The target is a DjlA N-terminal domain-containing co-chaperone protein from Sandaracinus amylolyticus: MDFTQLNPQERLALAALVRTMLRLDRSYSSEESERLHAIAEELGDPEAFWEAIERAAQSVTNERELEAVTRGVTRPESRELMLDVLESVAAAEVESSAELKMLADLRALWNMPAPA

The starting design is an 86-residue minibinder: SNITVEKVNQNEEGANYVVLIPAPAEKAEEIARVLKEQGRSFLRVSSPGARMVKFVVYTDEEGARELRREMKEKYGVIAVIERLNR

The binder lays its strands and loops across a mostly helical site. On the target, this runs from R19 and R23, through a loop bearing R26 and Y28, to helices presenting H37, W50 and E54. All structures and changes in binding here are predicted, not measured. Every swap is in the binder, and each trial is compared with the reference, the best design up to that point.

Binder loop residue L84 rests on target Y28, and strand residue P22 on target W50 and E54. Do P22->E and L84->I together help or hurt? They are predicted to hurt badly, leaving no reliable bound structure. A glutamate near target E54 could be repelled, and isoleucine may fit Y28 differently, but neither swap is tested alone.

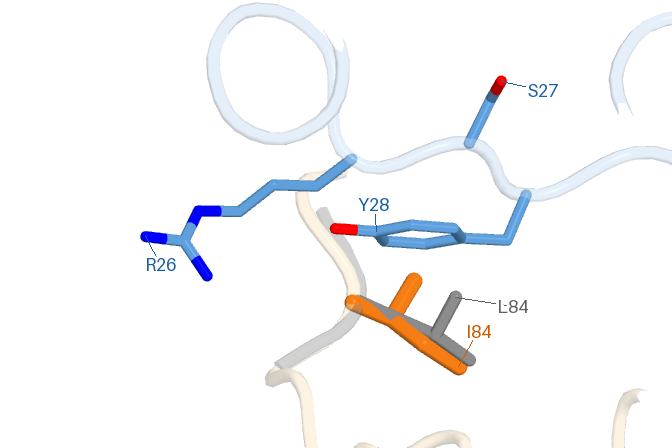
L84->I overlaid on the reference pose near target R26, S27 and Y28, with the old side chain gray, the new one orange and target residues blue. In every panel, a dashed line is a polar contact in that particular model; some don't hold up in repeat predictions, and the text doesn't count them.

Binder V80, on a strand, lies against target E54 and A57. Suppose V80->I is introduced: what happens to binding? Predicted binding increases, and this becomes the reference. I80 meets target I53 and E54, although binder R51 loses its salt bridge to target E47. The extra carbon plausibly helps it reach the nonpolar I53.

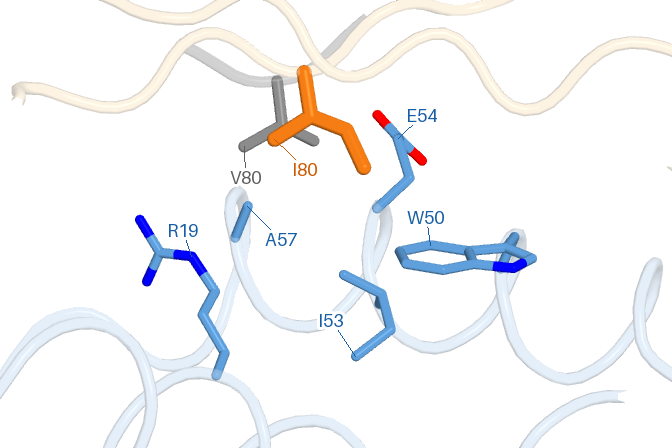
V80->I with target W50, I53, E54 and A57.

Binder M52, also on a strand, sits against target P46 and E47. What happens to binding in the M52->Q variant? It likely goes far down, as no convincing complex is modelled. Glutamine is similar in length, so the trouble may be a polar amide where methionine offered a nonpolar surface to the proline ring.

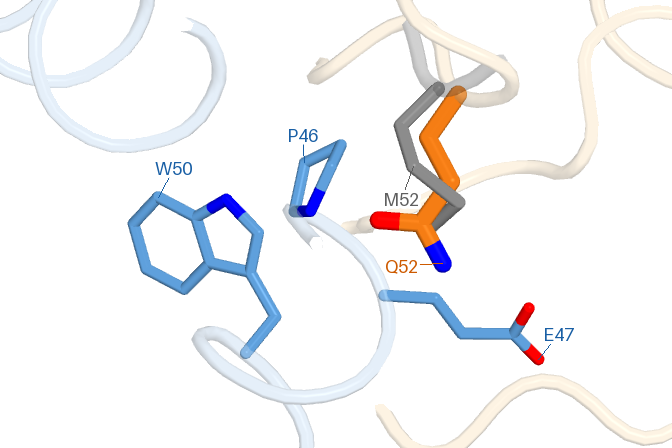
M52->Q overlaid on the reference pose near target P46, E47 and W50.

Binder Y58 hydrogen-bonds to the backbone of target Y28, while binder E82 forms salt bridges with target R19 and R23 and leans on R23 and Y28. Is Y58->M with E82->I a gain, a loss or neutral? A large predicted loss, with no dependable pose. Methionine lacks the hydroxyl and isoleucine the charge, so either could be responsible.

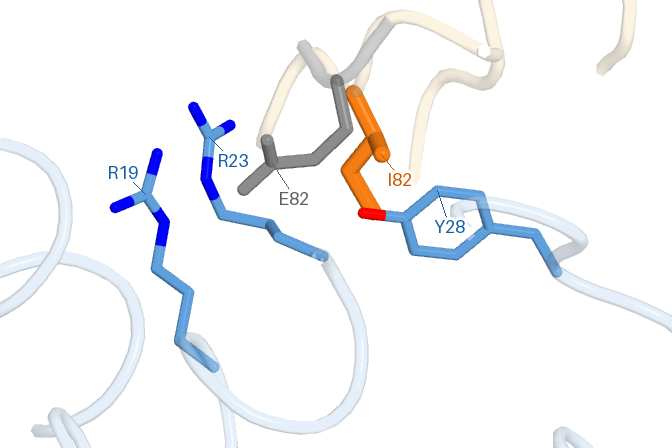
E82->I overlaid on the reference pose near target R19, R23 and Y28.

Binder strand residue K7 only grazes target S30. Does K7->N help or hurt? It hurts severely in the prediction, which no longer places the binder with confidence. So faint a contact does not explain this. Asparagine's poor suitability for strands is one possibility.

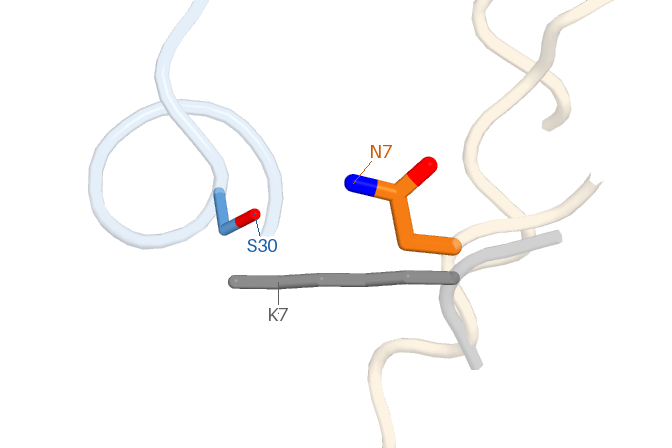
K7->N with target S30.

Binder strand residue L43 rests on target S30, and I80 on target I53 and E54. With L43->Q and I80->V introduced, what happens to binding? Predicted binding stays about level, and the reference stands. Q43 merely brushes target Y28, S30 and S33, while V80 keeps I53 and E54. Binder K54 gains a hydrogen bond to the target S33 backbone, and binder R83 loses its backbone bond to target R26. These changes may offset one another, and isoleucine is evidently not essential for reaching I53.

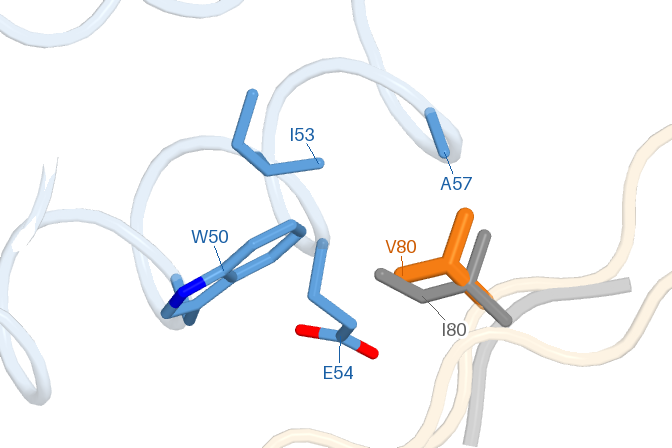
I80->V with target W50, I53, E54 and A57.

Binder S47, in a loop, hydrogen-bonds to target H37. What happens to binding in the S47->Y variant? It likely falls steeply, and no trustworthy pose emerges. Tyrosine also has a hydroxyl, but carries it much farther out, on a ring that probably crowds the target helix.

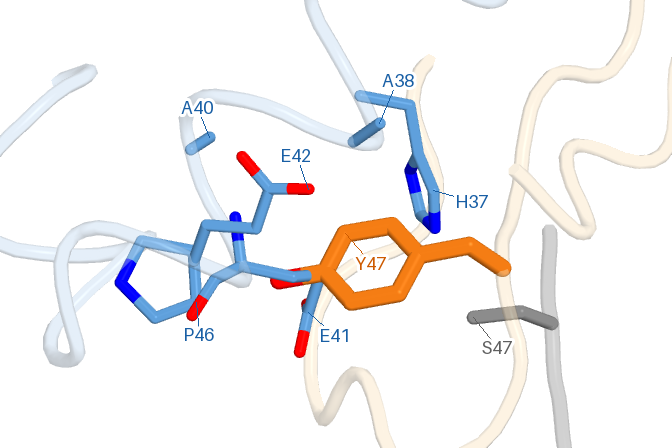
S47->Y overlaid on the reference pose near target H37, A38, E41 and P46.

Binder loop residue I3 nestles against target E34, H37 and A38. Would you label I3->L a gain, a loss or neutral? A large predicted loss, with the binder's placement left uncertain. The two side chains share size and nonpolar character, which suggests that the position of the branch matters here.

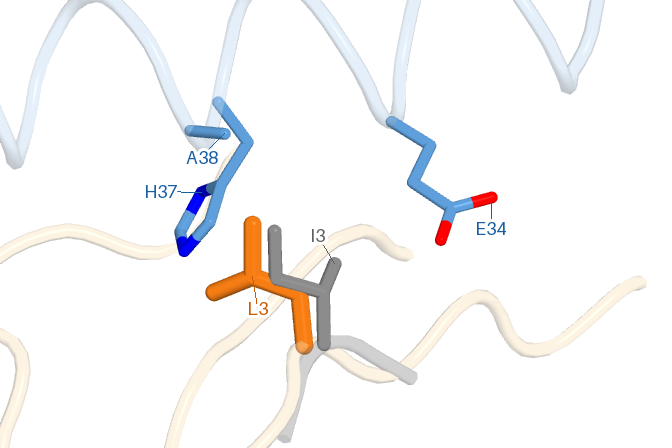
I3->L overlaid on the reference pose near target E34, H37 and A38.

Binder loop residue R51 forms a salt bridge with target D45, and strand residue V56 lightly touches target Y28 and S33. Do R51->N and V56->H help or hurt? They are predicted to hurt greatly, yielding no reliable complex. Asparagine gives up the charge facing an acidic patch, and histidine may be too bulky or polar for valine's place. Their effects cannot be separated.

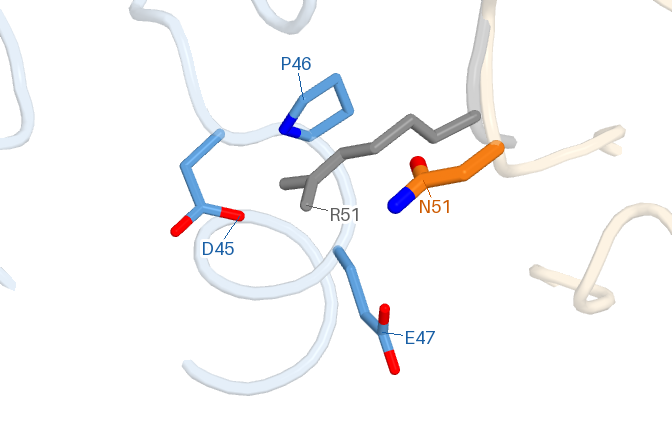
R51->N with target D45, P46 and E47.

Binder V5, on the first strand, lies against target S30 and E34. If V5->P is introduced, what happens to binding? Predicted binding decreases sharply, and the model settles on no clear pose. Proline lacks a backbone NH and restricts the chain's shape, so it may distort this strand and displace the nearby binder I3.

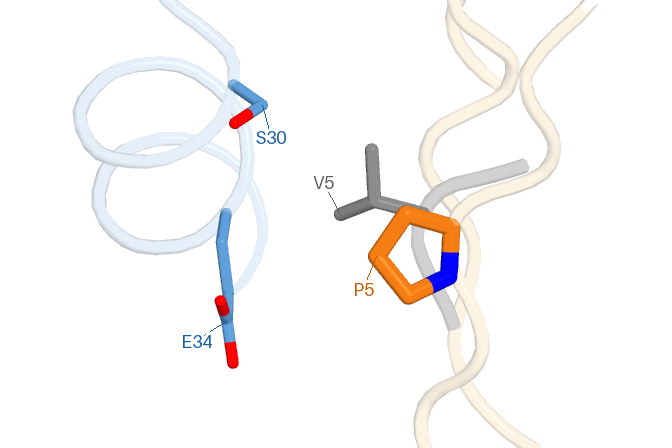
V5->P overlaid on the reference pose near target S30 and E34.

Binder strand residue V18 presses on target Y28. What happens to binding in the V18->A variant? It likely goes up, and the swap is carried forward. A18 still touches Y28, while binder N85 loses a hydrogen bond to the target D25 backbone. The contacts show no obvious gain, though a smaller side chain may let the tyrosine ring settle more comfortably.

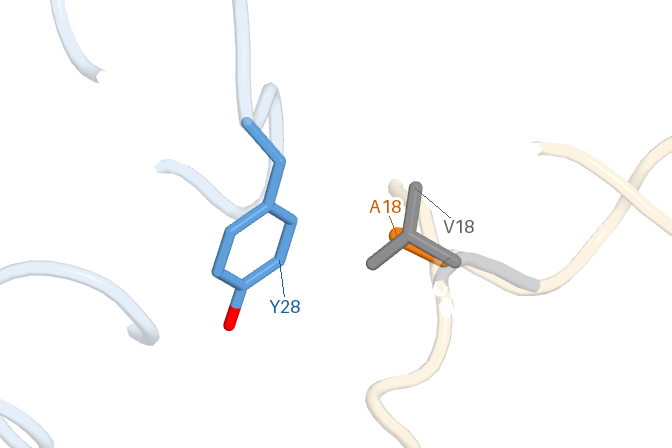
V18->A with target Y28.

Binder P22 now rests on target W50, and M52 on target P46 and E47. Is P22->S with M52->R a gain, a loss or neutral? A heavy predicted loss, without a credible bound structure. Both swaps put polar groups in place of nonpolar packing surfaces, and this pair alone cannot show which matters more.

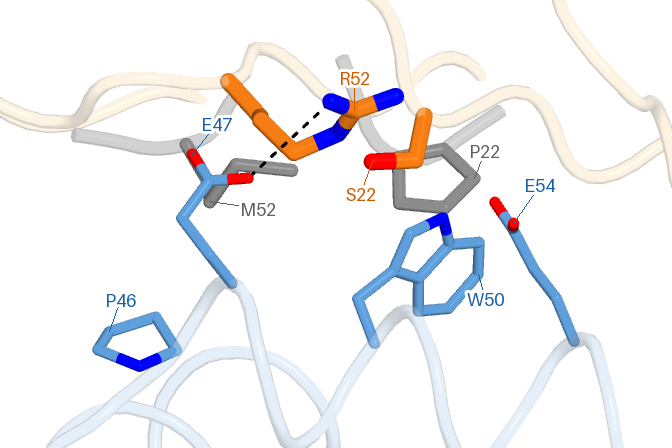
P22->S and M52->R with target P46, E47, W50 and E54.

Binder M52 lies against target P46 and E47 as before. Does M52->R by itself help or hurt? It is predicted to hurt badly, again with no dependable pose, so P22->S is not needed for that result. Arginine might seem a good partner for E47, but together with the glutamine variant this points to a need for nonpolar packing.

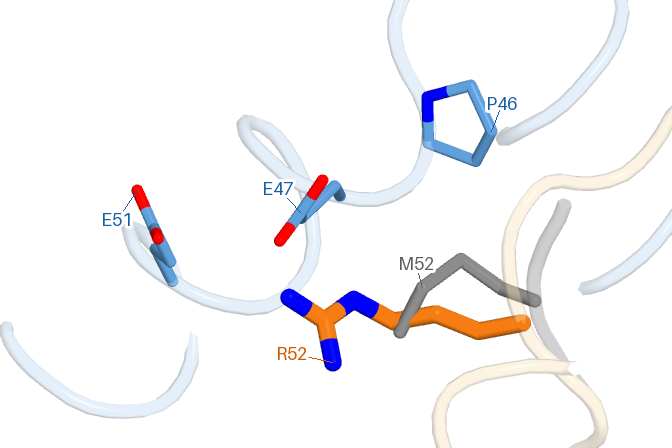
M52->R overlaid on the reference pose near target P46, E47 and E51.

In the current reference, binder R51 only skims target E41, G44, D45 and P46, while strand residue K54 lies on target W50. Introduce R51->K and K54->L, and what happens to binding? Predicted binding increases, and both swaps join the reference. K51 packs against target P46, and the backbones of binder K51 and M52 hydrogen-bond to target E41. L54 meets target H37 and W50, binder L20 reaches W50 too, and binder L84 touches target S27. Binder E82 loses its packing on target R23, and binder R83 its backbone bond to target R26. Leucine plausibly suits the aromatic surroundings while lysine preserves the loop's charge, but neither can be credited alone.

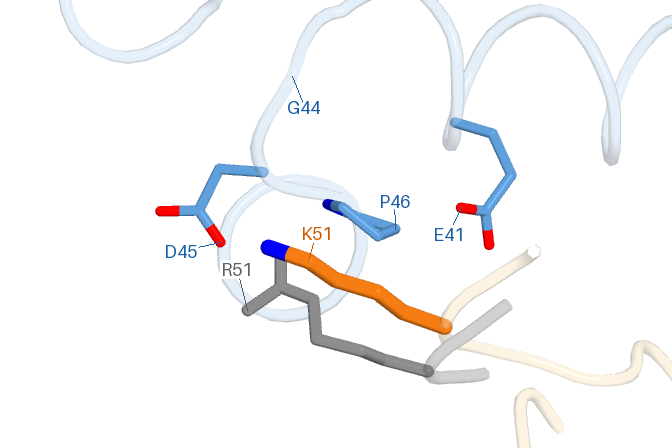
R51->K with target E41, G44, D45 and P46.

Binder strand residue V45 sits on target S33 and H37, and E82 pairs with target R19 and R23 while touching Y28. What happens to binding in the variant with V45->I and E82->Q? It likely goes down. I45 adds contact with target E34, but Q82 manages only a hydrogen bond to R19. Binder V56 now packs on target Y28, yet binder Y58 loses its bond to that residue's backbone, and binder I3 and L84 lose target A38 and S27, respectively. The missing charge, crowding by isoleucine, or both could be the cause.

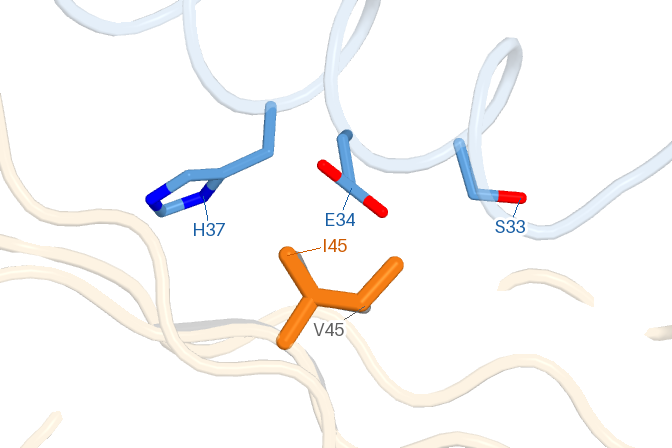
V45->I with target S33, E34 and H37.

Binder V45 rests on target S33 and H37, while strand residue R83 has no lasting contact with the target. Would you call V45->A with R83->P a gain, a loss or neutral? A predicted gain, and the pair is kept. A45 retains H37, P83 lies against target R23 and R26, and binder V5 packs on target S30. Alanine may allow a closer approach, while proline may stiffen the chain and removes a positive charge near the target's arginines. The credit cannot be divided.

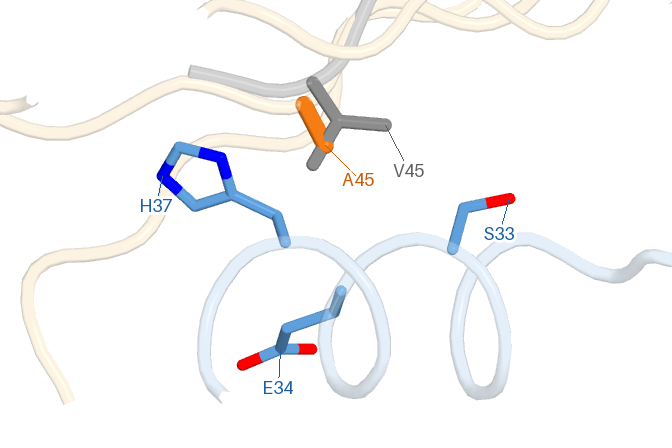
V45->A with target S33, E34 and H37.

Binder K7 grazes target S30, and binder strand residue S46 grazes target H37. Do K7->R and S46->A help or hurt? Neither, by prediction, so the reference is unchanged. R7 makes no steady contact, and A46 remains at the fringe of H37. Both swaps are conservative and peripheral, which probably explains the tolerance.

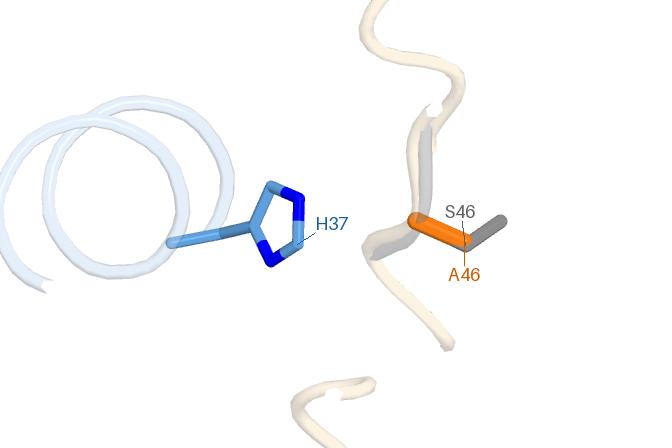
S46->A with target H37.

Binder R86, at the end of the chain, just brushes target S27. Suppose R86->T is introduced: what happens to binding? Predicted binding stays put, and the swap is not kept. T86 has no persistent target contact, so this side chain probably contributes little to the interface.

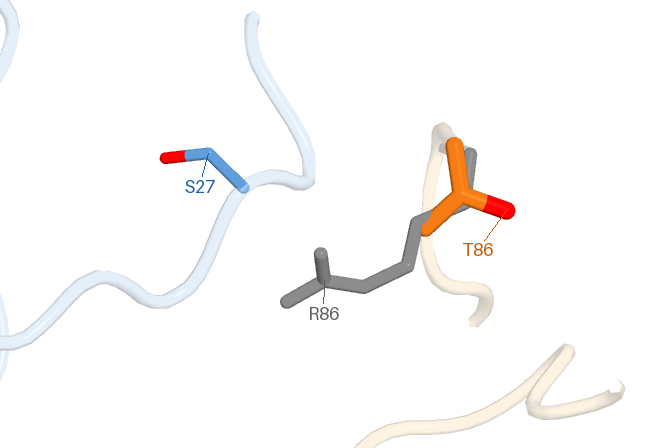
R86->T with target S27.

Binder K7 lightly touches target S30, while E82 packs against target R19, R23 and Y28 and forms salt bridges with the arginines. What happens to binding in the variant with K7->R and E82->I? It likely goes down. R7 still grazes S30, and I82 touches target L22 in place of its former partners. Binder A45 gains target S33, while binder I80 loses target E54. Since K7->R was tolerated alongside S46->A, the lost salt bridges are the likelier cause, though E82->I is never tested alone.

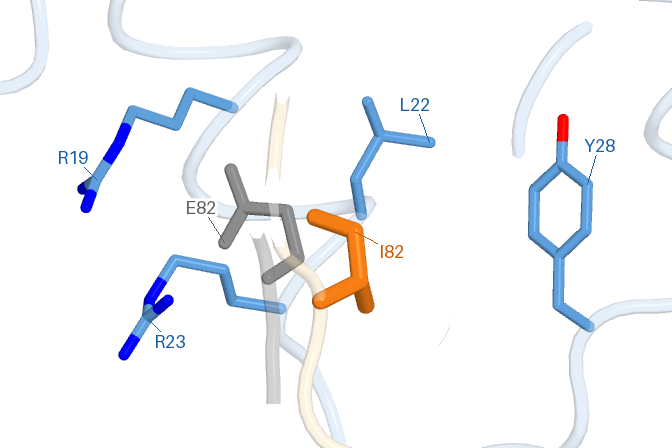
E82->I with target R19, L22, R23 and Y28.

The best design overall carries V18->A, V45->A, R51->K, K54->L, V80->I and R83->P. It is predicted to bind far better than the start, with a confidently modelled interface: SNITVEKVNQNEEGANYAVLIPAPAEKAEEIARVLKEQGRSFLRASSPGAKMVLFVVYTDEEGARELRREMKEKYGVIAIIEPLNR

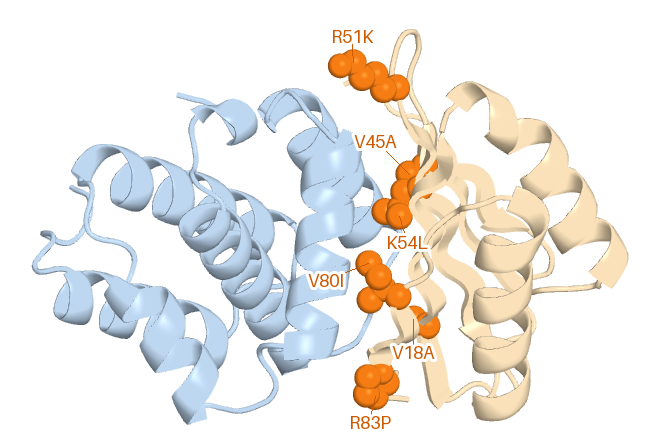
The whole final complex, with the target pale blue, the binder pale orange and side chains that differ from the start as orange spheres.

For this target, the predictions favor closely fitted nonpolar side chains around the exposed aromatic residues. Binder A18, L20 and L84 surround target Y28, and binder L20, P22, L54 and I80 cover target W50. Near target H37, they favor isoleucine at binder position 3, a small hydrogen-bonding serine at 47 and, on paired evidence, alanine at 45. Methionine suits binder position 52, against target P46.

The favored designs also keep specific polar contacts. Binder E82 supplies a negative charge to target R19 and R23, and every variant lacking it fares worse, though always with a second swap. Binder Y58 hydrogen-bonds to the target Y28 backbone, the backbone of binder K51 and M52 engages target E41, and binder P83 and N85 lie against target R26.

The predictions argue against glutamine or arginine at binder position 52, a bulky ring at 47, leucine at 3, proline at 5 and asparagine at 7. Binder position 86 appears forgiving, as do 7 and 46 when the swaps are conservative.